# Mutating a nanobody against a glutaredoxin family protein

The target is a glutaredoxin family protein from Synechococcaceae.

Target sequence: MALTLVLFSRTGCCLCQQLEQRLRRLELPWPLEVRRIDADPALRLRYDLEVPVLAAADPGSGGWRDLPRPSPRLQGEALGRWLERAMATAAQARLGPPSSD

Starting nanobody, numbered sequentially along the chain: QVQLQESGGGVVGPGGSLRLACAFSGRTSNIVLIAWFRQTPGEERDFVAAILMNRPRTSYGDFVEGRFTITRDNAKNTVNLQMNFLKPEDTADYYCAALTRSEGNYYEWYWGQGTQVTVSS

Backbone model:
Amino acid sequence: MALTLVLFSRTGCCLCQQLEQRLRRLELPWPLEVRRIDADPALRLRYDLEVPVLAAADPGSGGWRDLPRPSPRLQGEALGRWLERAMATAAQARLGPPSSD
Amino acid sequence: QVQLQESGGGVVGPGGSLRLACAFSGRTSNIVLIAWFRQTPGEERDFVAAILMNRPRTSYGDFVEGRFTITRDNAKNTVNLQMNFLKPEDTADYYCAALTRSEGNYYEWYWGQGTQVTVSS
Repeated sequence: MALTLVLFSRTGCCLCQQLEQRLRRLELPWPLEVRRIDADPALRLRYDLEVPVLAAADPGSGGWRDLPRPSPRLQGEALGRWLERAMATAAQARLGPPSSD
Repeated sequence: QVQLQESGGGVVGPGGSLRLACAFSGRTSNIVLIAWFRQTPGEERDFVAAILMNRPRTSYGDFVEGRFTITRDNAKNTVNLQMNFLKPEDTADYYCAALTRSEGNYYEWYWGQGTQVTVSS
């Protein structure tokens, strides 16, 4: 099952815009979904002080996993390799959703 | 796993008050926030209010206009929604929901079953 790379963002966030641009310059093997929290007050309460945040979302479950923050110096191929490692780690951890009583 | 049970709904006249409660149990240390939503038949759910579990931060939907207050009762593991100056347009099913974070920063929503609020003239 393919994961989605999610960027939690908000209007007026320069760092969010910069990260989005760096991501869009890559040929990513996952869909990129930008989720703007401006219109989601519960998510704003969680993320307002932390955006930009990258996450791995499973389209089948409705849940997501926050990723570590990439260094602002990572660009191009180095960022792509970092993302592949982060997403692979998130994919392995996904096997642990509560399936036990 | 988090379980949510709403209570406190009912029928009240315009201008009246009700106090909703959301009792939460299970892995409650995983709860990041509790939110209230409301829904009328044929419409999408509207955000009502939310409260962070680890900081004194709250948020309200615009239509609330200062009439509702969300609070947490740590001793009872409940989050309460005090609803004052109720209007007929507040008639809806009210749902509580928990955003949880489990190991590895995995986030997901859990939902209660809802409690009906009816404001009738």

All structures and binding outcomes here were computed, and none was measured.

## Trial 1: I51L/E103I

I51L/E103I ranked about the same as the starting design, which remained the reference. In CDR2, either side chain at position 51 only grazed target L45. CDR3 position 103 kept its hydrogen bond to target R65, a backbone interaction that does not require glutamate.

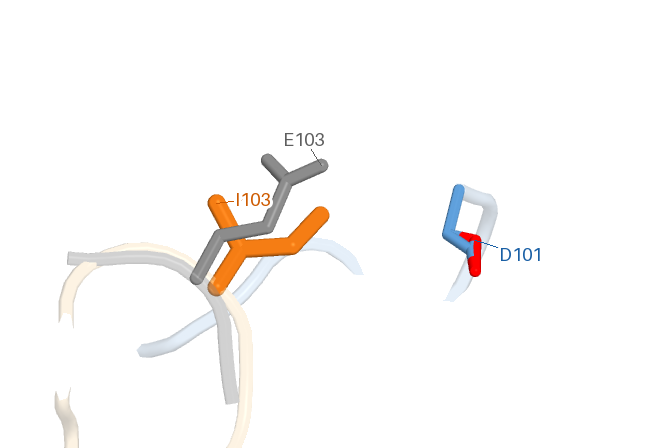
E103I near target D101, with the old side chain gray, the new one orange and target residues blue. Throughout, dashed lines are the polar contacts of just the one model drawn; some don't hold up in repeat predictions, and the text doesn't count them.

## Trial 2: R55Y/Y106T

R55Y/Y106T was predicted to bind far worse and was dropped. The variant could not be placed reliably on the target. In the reference, CDR2 residue R55 only brushed target L45 and L49, whereas CDR3 residue Y106 hydrogen-bonded to target S61 and lay against G63, W64 and R65. Threonine may be too short to cover that strand.

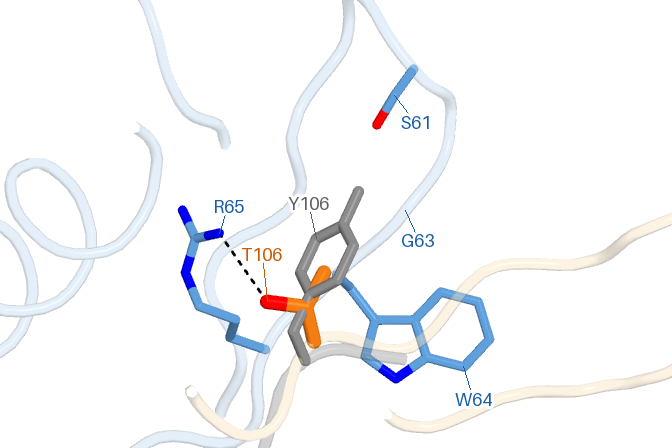
Y106T with target S61, G63, W64 and R65.

## Trial 3: L33R/L99F

L33R/L99F ranked far worse and was discarded. Binder L33 (CDR1) had rested on target A42, and L99 (CDR3) on target W64. The variant's position was uncertain, but a charge or a bulkier ring could plausibly disturb these nonpolar contacts.

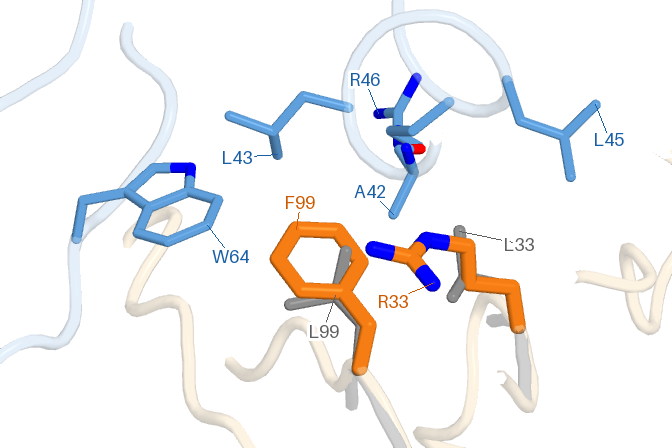
L33R/L99F laid onto the earlier pose, with target A42, L43, L45, R46 and W64.

## Trial 4: L33P/T100V

With L33P/T100V, predicted affinity was lower, and the reference stood. Proline only skimmed target A42 and L45, where leucine had sat against A42. Binder position 100 had no lasting target contact in either form. Poorer packing at 33 is a possible cause, though an indirect effect of valine cannot be excluded.

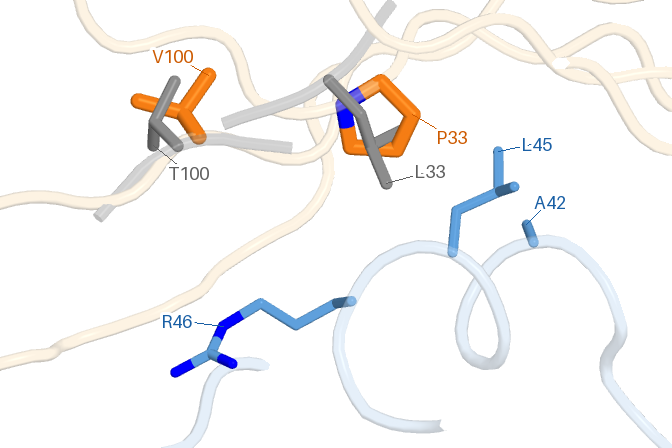
L33P/T100V with target A42, L45 and R46.

## Trial 5: A50L/Y110M

A50L/Y110M was predicted to bind much worse and was not kept. No dependable binding arrangement emerged. Binder A50 had sat at the edge of contact with target L45, perhaps with little room for a larger side chain, while Y110 in CDR3 had made no consistent contact.

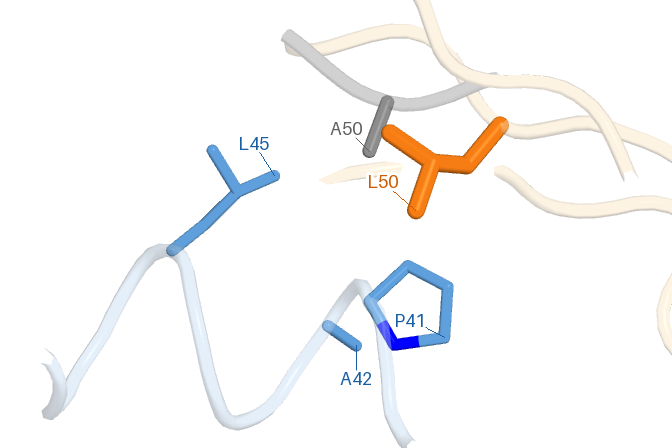
A50L with target P41, A42 and L45.

## Trial 6: V32H/Y106H

V32H/Y106H ranked far below the reference and was set aside. Its placement was unreliable. Binder V32 had lightly touched target R46. At binder position 106, histidine retained a ring, but a smaller, more polar one that may cover the target's G63–R65 stretch less well.

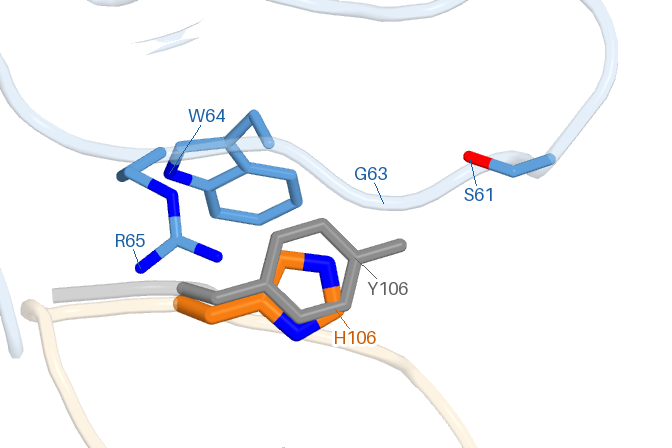
Y106H with target S61, G63, W64 and R65.

## Trial 7: N105Q/Y106K

Predicted affinity was far lower for N105Q/Y106K, which was also dropped. The model found no convincing pose. Binder N105 had formed a backbone hydrogen bond with target D66, which glutamine could in principle retain. Lysine at 106 is the likelier problem, since it replaced an aromatic ring with a positive charge near target R65.

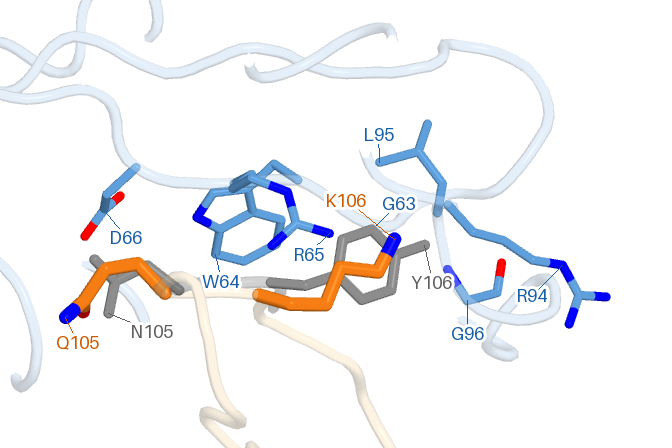
N105Q/Y106K with target G63, W64, R65, D66, R94, L95 and G96.

## Trial 8: Y107Q/Y110L

Y107Q/Y110L was predicted to bind better and became the reference. Like tyrosine, binder Q107 hydrogen-bonded to target R46, paired with the backbone of W64 and lay against that residue. It also hydrogen-bonded to target D66. An amide can both donate and accept hydrogen bonds, which may suit a site between arginine and aspartate.

Binder L99 gained contact with target R46, while N105 lost its backbone bond to D66 and Y106 its packing on W64. Binder position 110 stayed clear of the target, although its contribution was not isolated.

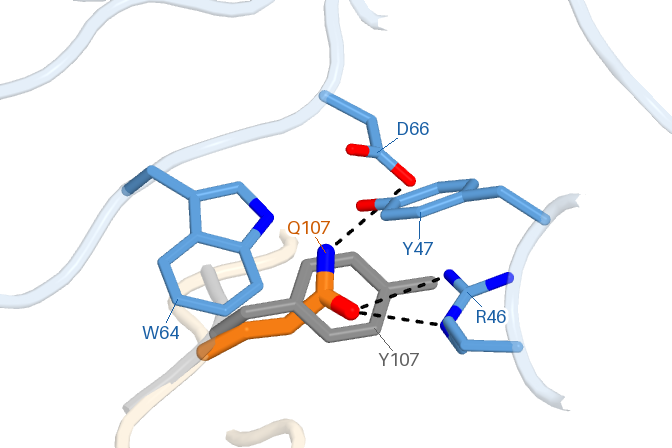
Y107Q with target R46, Y47, W64 and D66.

## Trial 9: R57F/N105Y

R57F/N105Y ranked far worse and was rejected. The long side chain of CDR2 residue R57 had lain across target L45 and L49, but phenylalanine scarcely reached L45. Binder Y105 added no firm contact, and E103 lost its backbone bond to target R65. Greater hydrophobicity apparently could not replace arginine's reach and flexibility.

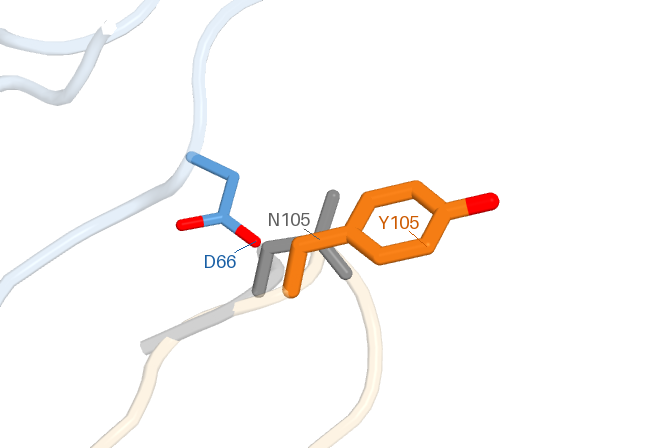
N105Y with target D66.

## Trial 10: A50Y/L52Y

A50Y/L52Y was predicted to bind far worse, leaving the reference unchanged. Binder Y50 now pressed on target L45, but Y52 lost leucine's contact there, and the nanobody shifted. Framework F37 gained target P41 and A42, while binder F47, S59 and L99 lost A42, L45 and W64, respectively. The added CDR2 bulk probably displaced the binder along this helix.

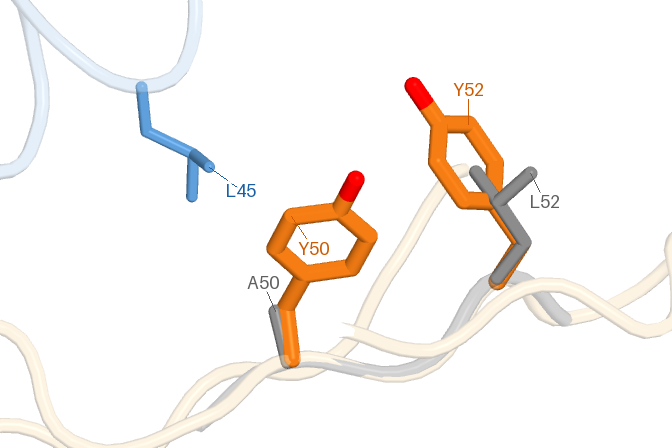
A50Y/L52Y with target L45, the old binder laid onto the new pose.

## Trial 11: N105L/Q107Y

N105L/Q107Y ranked worse and was not carried forward. Binder L105 restored the backbone bond to target D66, and Y106 gained packing on W64 and R94. However, tyrosine at 107 gave up the hydrogen bond to D66, and binder L99 lost target R46. Together with trial 8, this points toward glutamine at 107, though both comparisons included another mutation.

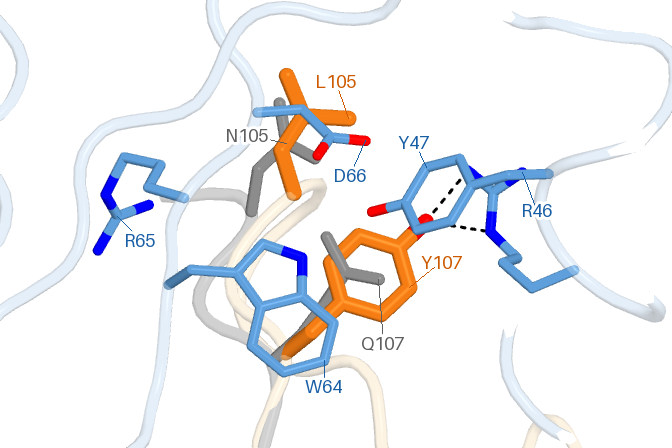
N105L/Q107Y with target R46, Y47, W64, R65 and D66.

## Trial 12: N105G/Y106F

Predicted affinity was higher with N105G/Y106F, and it became the new reference. Binder Y106 had hydrogen-bonded to target S61 and rested on G63 and R65. Lacking the hydroxyl, F106 settled among target L3, D58, W64, R65 and R94, where nonpolar groups and arginine chains can enclose a ring.

Binder G105 made only glancing contacts, but its flexibility may have helped the loop adjust. The gain came despite binder L99 losing target R46 and E103 losing its bond to R65.

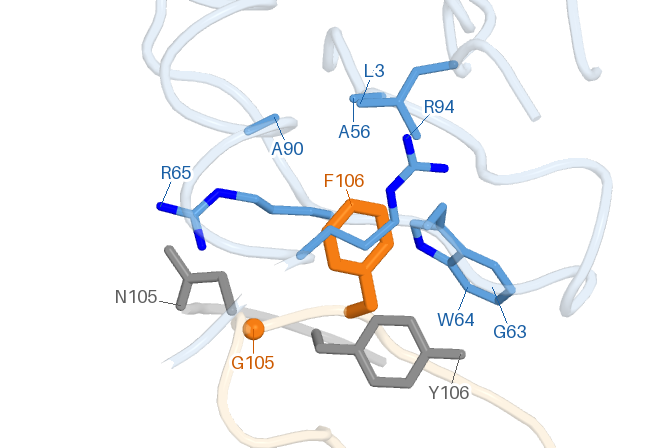
N105G/Y106F with target L3, A56, G63, W64, R65, A90 and R94.

## Trial 13: L33G/F106M

L33G/F106M ranked far worse and was discarded. The complex could not be modelled with confidence. Binder L33 by then only grazed target A42 and R46, though glycine might loosen CDR1. Methionine at 106 was still nonpolar but lacked the flat ring that had fitted between target L3, W64 and R94.

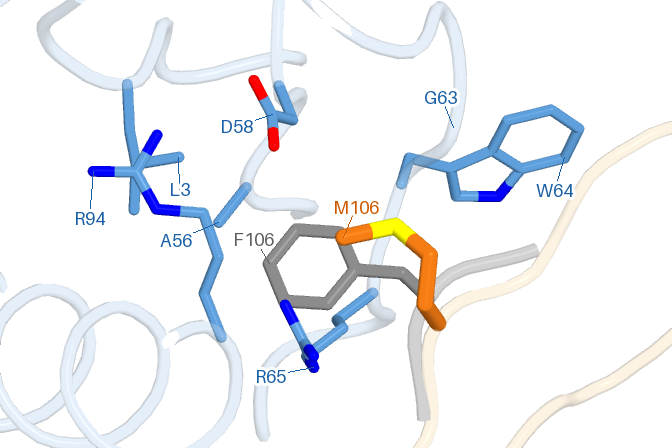
F106M with target L3, A56, D58, G63, W64, R65 and R94.

## Trial 14: N30R/E108L

N30R/E108L was predicted to bind better and took over as the reference. CDR3 residue E108 had hydrogen-bonded to target S61 and touched G63, whereas leucine lay against both. Covering this turn without a charged group may be worth more than the hydrogen bond. CDR1 position 30 made no persistent contact, but both mutations made the binder more positive, so the cause remains unresolved.

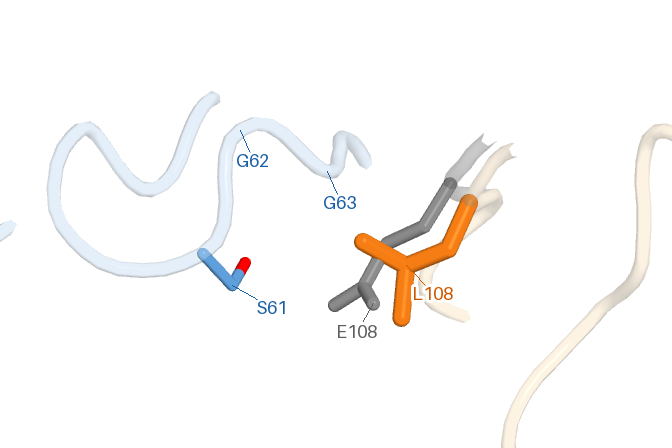
E108L with target S61, G62 and G63.

## Trial 15: G104A/F106L

G104A/F106L ranked worse, so the reference was retained. Binder A104 preserved the backbone bond to target R65. L106 touched target G63, W64 and R65 but no longer reached L3, D58 or R94, suggesting that leucine filled the site less completely.

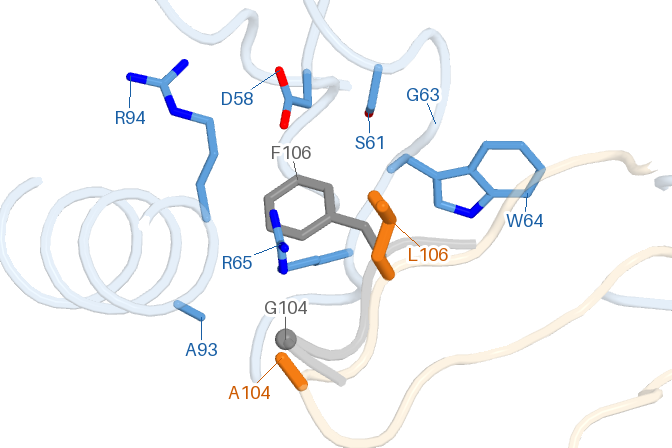
G104A/F106L with target D58, S61, G63, W64, R65, A93 and R94.

## Trial 16: F106L/Q107G

For F106L/Q107G, predicted affinity was far lower, and the pair was dropped. No trustworthy pose was obtained. Glycine removed the binder side chain that had hydrogen-bonded to target R46, Y47 and D66. Since F106L cost less when paired with G104A, losing Q107 probably deepened the decline.

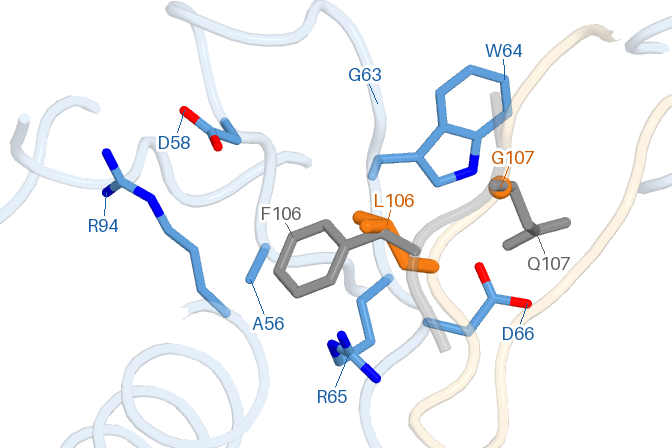
F106L/Q107G with target A56, D58, G63, W64, R65, D66 and R94.

## The final design

The best design came from trial 14 and carried N30R/N105G/Y106F/Y107Q/E108L/Y110L. It ranked far better than the start, and its interface was predicted with confidence.

Final sequence: QVQLQESGGGVVGPGGSLRLACAFSGRTSRIVLIAWFRQTPGEERDFVAAILMNRPRTSYGDFVEGRFTITRDNAKNTVNLQMNFLKPEDTADYYCAALTRSEGGFQLWLWGQGTQVTVSS

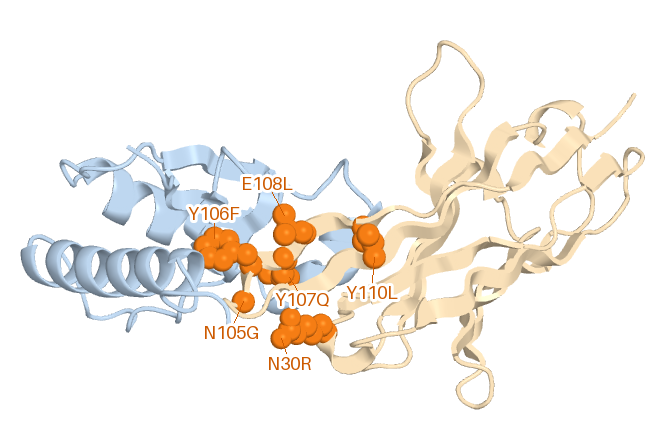
The final complex, with the target pale blue, the binder pale orange and side chains that differ from the start as orange spheres.

## What this target wants from a binder

Because mutations came in pairs, individual preferences are inferences. Along the target's G63–D66 strand, the predictions favor a CDR3 that makes backbone hydrogen bonds from positions 104 and 107. They favor phenylalanine at binder position 106, reaching target L3, W64 and R94, and glutamine at 107, linking target R46, Y47 and D66. Glycine at 105, leucine at 108 over target S61 and G63, and L99 against target W64 complete this side.

On the target's P41–E50 helix, the predictions favor keeping the original residues. Binder F47 and W109 cover target A42, V32 meets R46, and L52, R57 and S59 surround L45. Binder R55 forms a salt bridge with target E50.

The predictions disfavor added bulk at binder positions 50 and 52, phenylalanine at 57, and glycine at 107. They also disfavor nonaromatic or more polar replacements at 106, and every variant that replaced L33 ranked worse.